# A nanobody against ribonuclease VapC

Our target is the bacterial ribonuclease VapC: MILVDTSVWIDVFRRQHPLDLESLVPFDEIVVCLPVVQEILQGIGDESSYRVARNALLAMPTIESSMDDGVFLEAAQLFRAARRAGLTVRSSIECLIAACALRHDIPVLHSDRDFTALAKISALKAQRVRPSRSS

Our starting nanobody, numbered sequentially along the chain: QVQLQESGGGLVQPGSSLRLSCAASGFTFDKYYMHWVRQAPGKGPEWVSIITRDGGYTNYATSVKGRFSISRDNPSKTLYLQMNSLRPEDSAVYYCARQGPLFDSDYTYLSFIDYRGQGTQVTVSS

A model of the two together, with the target as the first chain:
């Protein structure tokens, strides 16, 4: 299983040079977590598109679907550990995503430097994807 | 010039089967994730199913899982929905829908579905 971060979904669905996710991972191994679902959905302004996207995303395999206090406490500790190491993590939501992945011992597929930083101070398995520039 | 044309709908009895087709033109069909979306009168659109570019992964709304099957034939640029064990609550206009980019080059959010066809009516009446 692999947790695909919002930064990869943005690259898959961008208009110019979209990422070919199917070439990188088997789709039957992909999971999401609720923070990723939130980040995707919060940017959709059209109500019809929002409802369609919401239902499609929530049909995907979801880890940490209950989001108990343990995942939030682990996310807080990840943020604190990064600060103590002098690393910049720009958003608390990346720490939530990382905590979801750590609690299930699965890698995160990402194109966001914050996950590279979190992997330096935790057991997080982070796989970085570069956006394709070929046309 | 993107065109999606659905066909195969009709009036049927509960328990019947139908196969919907969607002919695509004006774009590189095998580069896009495709969906079926349905809309009953007076309701918002309801997502039904997704298929990946090569057809290697499919998923379904809980209400149709086990009864409906999405497929595609990329050489003929055609999307299909096999609908079995039809129920009255399946009555709707069914749309073939192309997944669009969520973001432009500056990451401003766009529509999740960027094109859909005119739809084909499925009516299941007892």
């Amino acid at each position: 299983m692999i947790l695909v971060d919002t930064s990869v979904w943005i690259d898959v669905f961008r208009r110019q040079h979209p990422l070919d996710l199917e070439s990188l991972v088997p789709f039957d191994e992909i999971v999401v977590c609720l923070p990723v679902v939130q980040e995707i959905l919060q940017g959709i302004g059209d109500e019809s598109s929002y409802r369609v996207a919401r239902n499609a995303l929530l049909a995907m395999p979801t880890i940490e679907s209950s989001m108990d206090d343990g995942v939030f406490l682990e996310a807080a500790q990840l943020f604190r550990a990064a600060r103590r190491a002098g690393l910049t993590v720009r958003s608390s939501i990346e720490c939530l995503i990382a905590a979801c992945a750590l609690r299930h011992d699965i890698p995160v597929l990402h194109s966001d430097r914050d996950f590279t930083a979190l992997a330096k101070i935790s057991a997080l398995k982070a796989q970085r994807v570069r956006p394709s520039r070929s046309s | 010039q993107v065109q999606l044309q659905e066909s195969g709908g009709g009036l049927v009895q509960p328990g019947s089967s139908l196969r919907l087709s969607c002919a695509a033109s004006g774009f590189t069909f095998d580069k896009y994730y495709m969906h079926w979306v349905r809309q009953a009168p007076g309701k918002g659109p309801e997502w039904v199913s997704i298929i990946t570019r090569d057809g290697g992964y499919t998923n379904y709304a809980t209400s149709v899982k086990g009864r409906f099957s999405i497929s595609r034939d990329n050489p003929s640029k055609t999307l299909y929905l096999q609908m079995n064990s039809l129920r009255p609550e399946d009555s709707a206009v069914y749309y073939c829908a192309r997944q669009g980019p969520l973001f432009d080059s500056d990451y401003t959010y766009l529509s999740f579905i960027d094109y859909r066809g005119q739809g084909t009516q499925v009516t299941v009446s007892s």

Every structure and binding outcome here is computed, and none has been measured.

## The CDR3 and CDR2 loops

We begin with L102->F in the binder's CDR3, where leucine rests on target F13 and I44 and shares a backbone hydrogen bond with F13. If we make this substitution, the nanobody is predicted to bind about as strongly, so the parent sequence stays. Phenylalanine keeps the F13 contacts and trades target I44 for I40. One hydrophobic side chain apparently stands in for another.

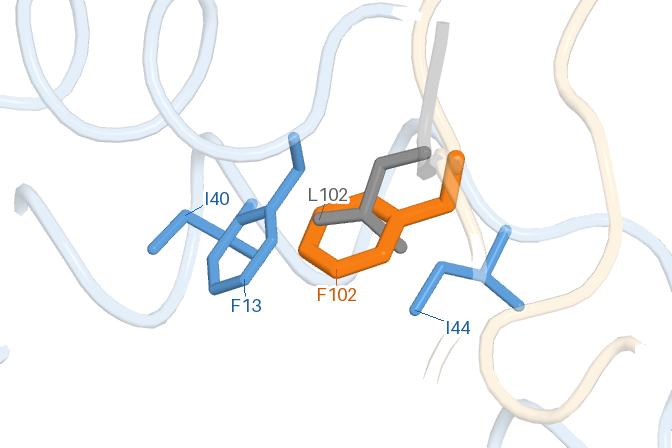
L102->F, with the old side chain in gray, the new one in orange, and target F13, I40 and I44 in blue. Throughout, dashed lines are the polar contacts of just the one model drawn; the text follows the consensus of the predictions, so the two can differ.

The next candidate pairs T52->K in CDR2 with L110->Q in CDR3. The threonine hydrogen-bonds to target E22 and lies against E22 and F27, while the leucine only grazes target R15. Under these substitutions, the interface is expected to become weaker. The model cannot place this binder reliably, so we have no contacts to explain why.

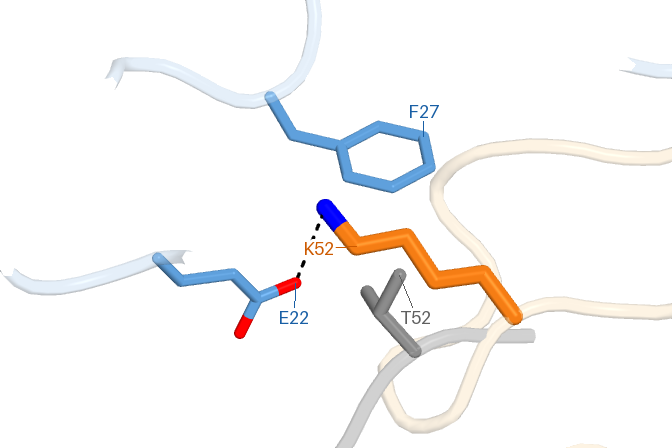
T52->K, with target E22 and F27.

Now take P101->G, at a CDR3 proline that leans on target R14 and R15. Placed in the parent sequence, it leaves predicted binding about where it was. Glycine merely brushes target F13 and R15, but binder L110 settles against R15, which may compensate.

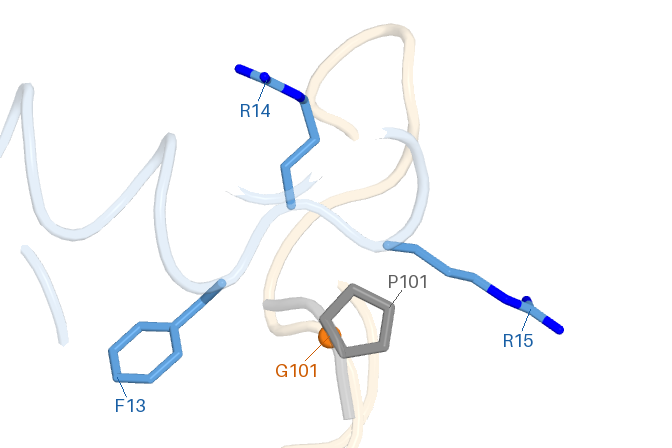
P101->G, with target F13, R14 and R15.

We turn to D54->S in CDR2, with S105->D and Y107->G in CDR3. Binder D54 sits near the similarly charged target E22, S105 has no steady partner, and Y107 skims target I10 and R14. According to the prediction, this candidate binds far better, and it becomes the parent sequence.

Binder S54 hydrogen-bonds to target E22 through backbone and side chain, D105 bonds to the backbone of target Q16, and G107 makes no lasting contact. Binder F103 also gains a backbone bond to target F13. Replacing charge repulsion with hydrogen bonding is a plausible reason, though we cannot credit any substitution alone.

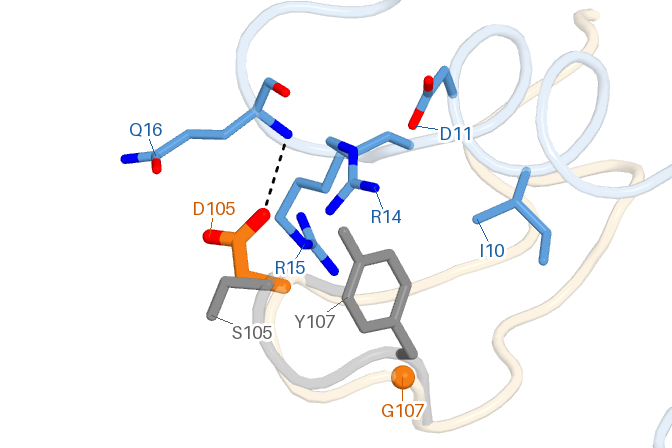
S105->D and Y107->G, with target I10, D11, R14, R15 and Q16.

Consider R53->G in CDR2, with D105->S and Y109->L in CDR3. Binder R53 forms a salt bridge with target D20, D105 bonds to target Q16, and Y109 bonds to the backbone of target E39 and I40 while covering G43 and I44. The computed binding outlook is strongly negative.

The binder shifts on the target. Its G53 and S105 make only glancing contact, L109 keeps just target I44, and T52 stops packing against target E22 and F27. Losing several polar anchors together may unseat it.

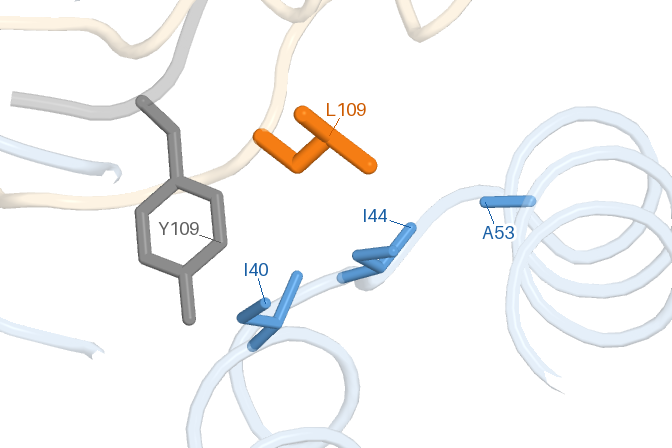
Y109->L, with target I40, I44 and A53, and the old binder laid onto the new pose.

Next comes Y57->R, at a CDR2 tyrosine lying against target F27. Judged against the parent sequence, it confers diminished binding in the model. Arginine still reaches F27 and even adds a salt bridge to target D28, but hydrogen bonds are lost from binder S54 to target E22 and from binder F112 to target S49. The new charge pair apparently does not repay those losses.

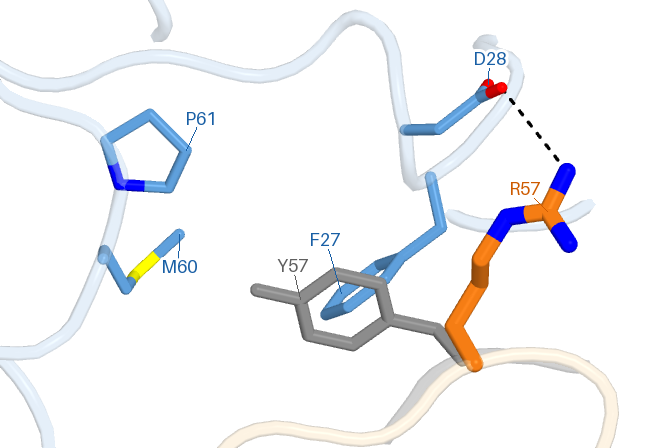
Y57->R, with target F27, D28, M60 and P61.

Here we have N59->S in CDR2 with Y109->W. The asparagine touches target A59 and bonds to its backbone, much as the tyrosine bonds to the backbone of target E39 and I40. If we make both substitutions, the nanobody is predicted to bind less strongly. Serine hardly reaches A59, and tryptophan, lacking the hydroxyl, simply rests on target G43. Lost hydrogen bonds at either site could be responsible.

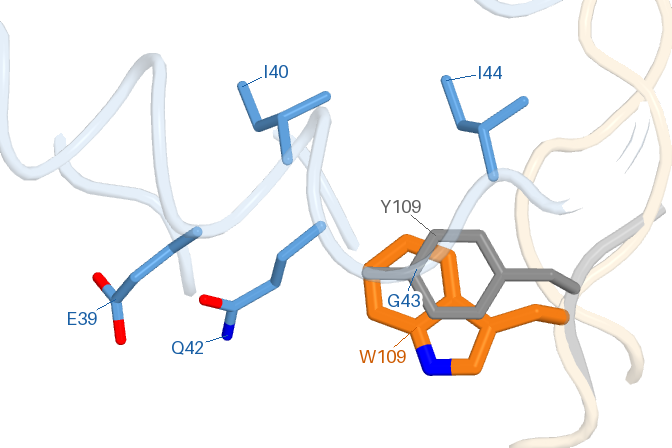
Y109->W, with target E39, I40, Q42, G43 and I44.

What about R53->A alone? The arginine has its salt bridge to target D20 and a backbone hydrogen bond to target E22. Under this substitution, the modelled interface becomes neither stronger nor weaker, and we keep the parent sequence. Alanine only grazes E22, so the salt bridge seems dispensable, perhaps because water competes well for those charges.

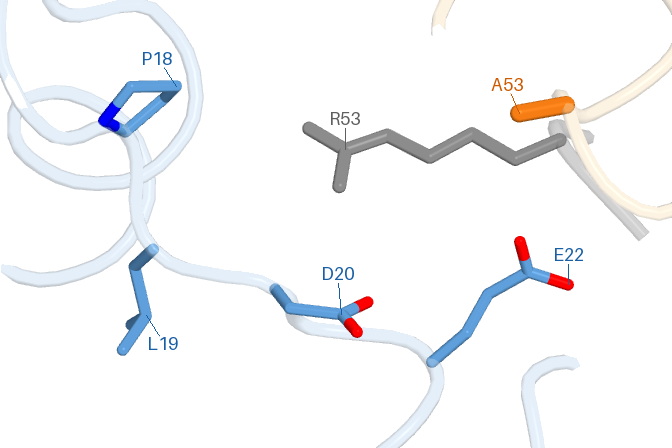
R53->A, with target P18, L19, D20 and E22.

## Along CDR3

The next candidate carries L102->D, Y109->W and S111->D. The leucine sits on target F13 and I44, the tyrosine covers target G43 and I44 while bonding to nearby backbone, and the serine brushes target S49. Placed in the parent sequence, these substitutions shift predicted binding sharply for the worse.

Binder D102 keeps its backbone bond to F13 but loses the packing, W109 packs without hydrogen bonding, and D111 stays peripheral. A charge facing hydrophobic surface is a likely cost, although this candidate does not isolate it.

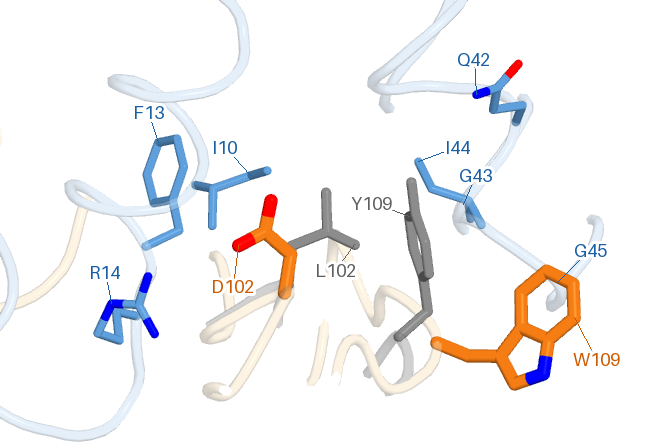
Y109->W and L102->D, with target residues including I10, F13, G43 and I44.

Now D105->G removes the side chain of an aspartate that touches target Q16 and bonds to its backbone. According to the prediction, this variant binds better, and it becomes the parent sequence.

Glycine has no steady contact, and binder L102 and F103 lose their backbone bonds to target F13. However, CDR1 residue Y33 gains target V12 and F13, framework P45 gains target V52, and L102 now nestles among target W9, I10, F13 and I40. Glycine's flexibility may let the binder settle into better hydrophobic packing.

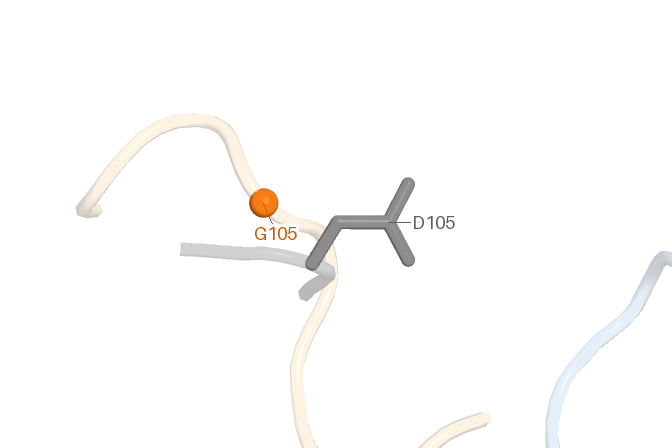
D105->G, with the old binder laid onto the new pose and no target residue near enough to draw.

We next see G56->A in CDR2 together with L102->F. The glycine just skims target E22, while the leucine occupies that hydrophobic cluster. The predicted binding outlook is negative. Alanine remains marginal, and phenylalanine keeps the leucine's neighbors and adds a backbone bond to target F13. Target R15 switches its salt bridge from binder D114 to D104. These contacts do not clearly explain the decline.

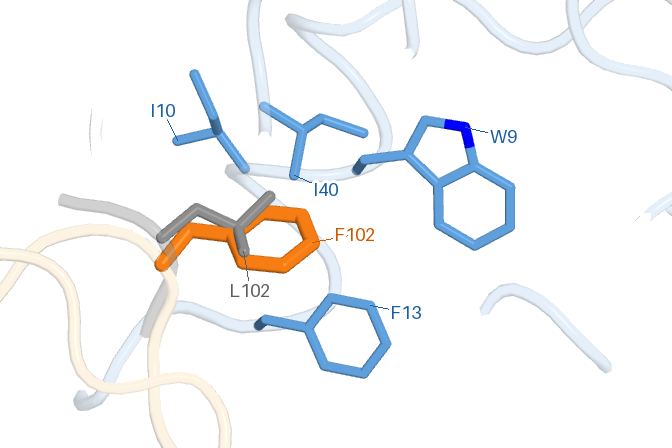
L102->F, with target W9, I10, F13 and I40.

With L102->K, only the leucine among target W9, I10, F13 and I40 changes. Judged against the parent sequence, lysine confers greatly diminished predicted binding. There is no trustworthy structure to inspect, but burying a charge among nonpolar side chains is the likely penalty, consistent with the earlier aspartate candidate.

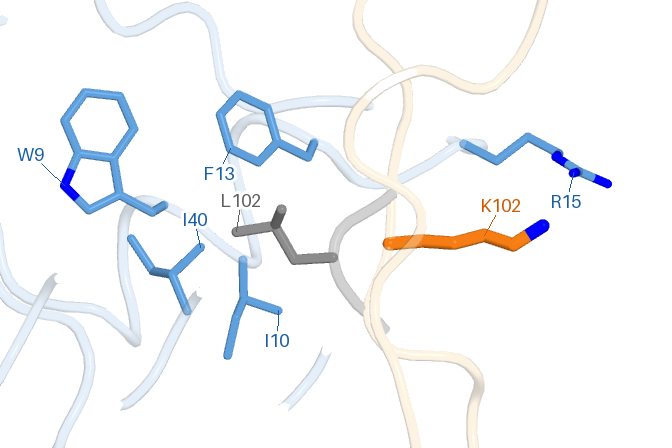
L102->K, with target W9, I10, F13, R15 and I40.

Further along is Y109->N, at a tyrosine that now lies against target Q42 and G43. If we make this substitution, the nanobody is expected to bind about as strongly, and the parent sequence stays. Asparagine finds no stable partner, and binder L110 loses its backbone bond to target G43. The tyrosine seems to contribute little in this pose, which cautions us against blaming position 109 for the earlier grouped results.

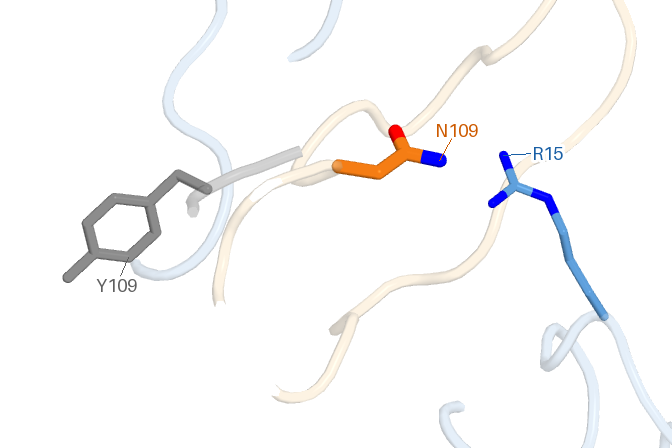
Y109->N, with target R15 and the old binder laid onto the new pose.

Take F112->D, where the ring rests on A53 and A56 in a target helix. Under this substitution, the computed interface becomes far weaker. Aspartate forms a salt bridge with target R15 instead, while binder P45 loses target V52 and binder L102 loses target W9. The ring probably seats the binder against the helix in a way a charge pair cannot.

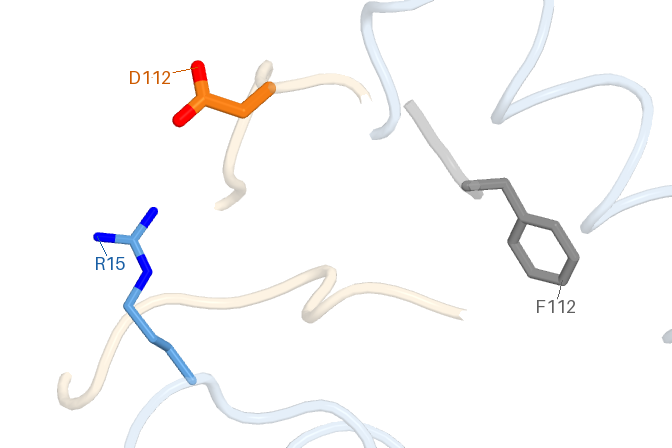
F112->D, with target R15 and the old binder laid onto the new pose.

At the same spot we have F112->Y with I113->L, replacing the ring on target A53 and A56 and the isoleucine on target V52. Placed in the parent sequence, the pair shifts predicted binding favorably, and we carry both forward. Binder Y112 reaches target I40, I44 and A53, L113 keeps V52, and the backbone of S111 gains a hydrogen bond to target S49. A better fit against these helices may explain it, with either substitution contributing.

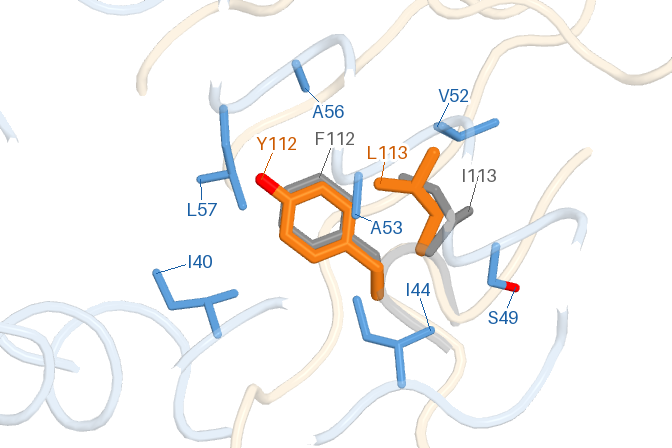
F112->Y and I113->L, with target residues including I40, I44, S49, V52 and A53.

## The loops around target F13 and R15

Now we combine P101->G with Y112->F. The proline leans on target R15, and the tyrosine on target I40, I44 and A53. According to the prediction, this variant binds far worse than the parent sequence.

Glycine makes only faint contact, phenylalanine sits on target F13, V52 and A53, and binder Y33 loses target V12 and F13. Recall that P101->G alone is neutral in the starting design. The tyrosine hydroxyl may matter, or proline's stiffness may count for more in a loop now richer in glycine. We cannot separate the two.

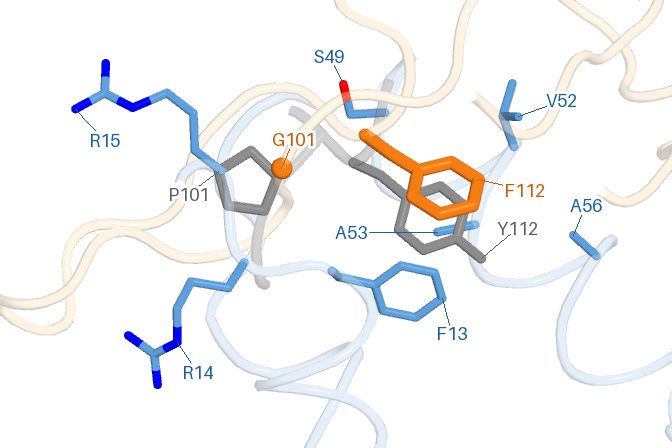
Y112->F and P101->G, with target residues including F13, R15, V52 and A53.

Consider Y33->N, G56->S and L102->A, spread across the three loops. The tyrosine touches target V12, F13 and F27, the glycine grazes target E22, and the leucine meets target W9, I10, F13 and I40. The computed binding outlook is strongly negative. No dependable pose emerges, so we can only suspect that shrinking two large side chains removes too much hydrophobic packing.

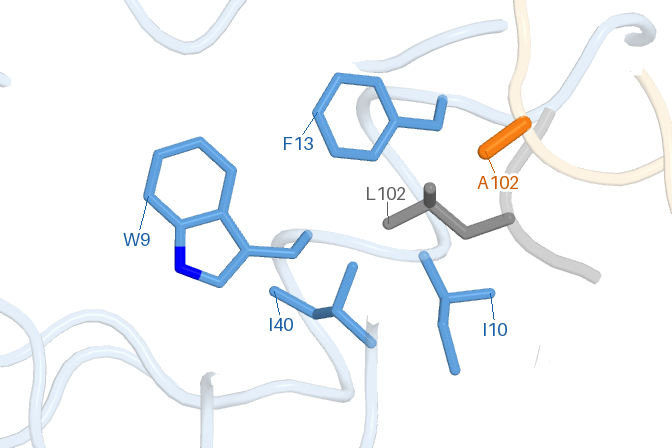
L102->A, with target W9, I10, F13 and I40.

## The whole interface

The best design in the series carries D54->S, S105->G, Y107->G, F112->Y and I113->L, and is predicted to bind far better than the start.

Its sequence is: QVQLQESGGGLVQPGSSLRLSCAASGFTFDKYYMHWVRQAPGKGPEWVSIITRSGGYTNYATSVKGRFSISRDNPSKTLYLQMNSLRPEDSAVYYCARQGPLFDGDGTYLSYLDYRGQGTQVTVSS

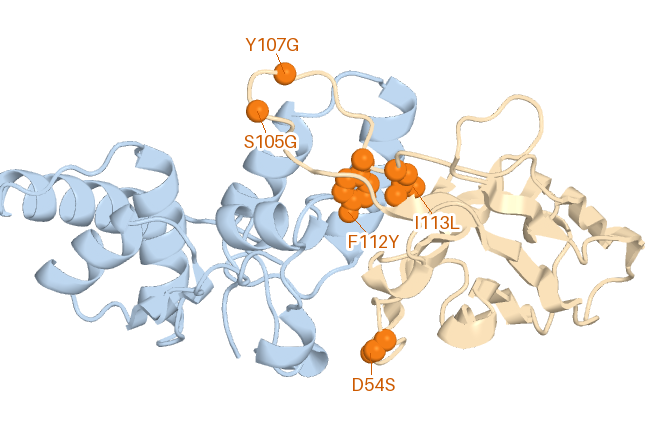
The final complex, with the target in pale blue, the binder in pale orange, and side chains that differ from the start as orange spheres.

So what does this target want? The predictions favor hydrophobic packing above all. Binder position 102 needs a nonpolar side chain for target W9, I10, F13 and I40, with leucine the safer choice over phenylalanine. Position 112 favors an aromatic ring, and does best here as tyrosine beside L113. Binder Y33 and Y57 cover target F27, while framework V37, P45 and W47 meet the helix around target V52, although no candidate tests those framework positions.

Near target E22, the predictions favor small, neutral hydrogen-bond partners such as binder T52 and S54. Glycine suits binder position 105, while R53 and Y109 each tolerate a smaller replacement.

The predictions argue against charges at binder positions 102 and 112, against arginine at 57, and, less directly, against an acid beside target E22. Above all, avoid trading an aromatic contact for a salt bridge, since modelled binding falls with that exchange at both 57 and 112.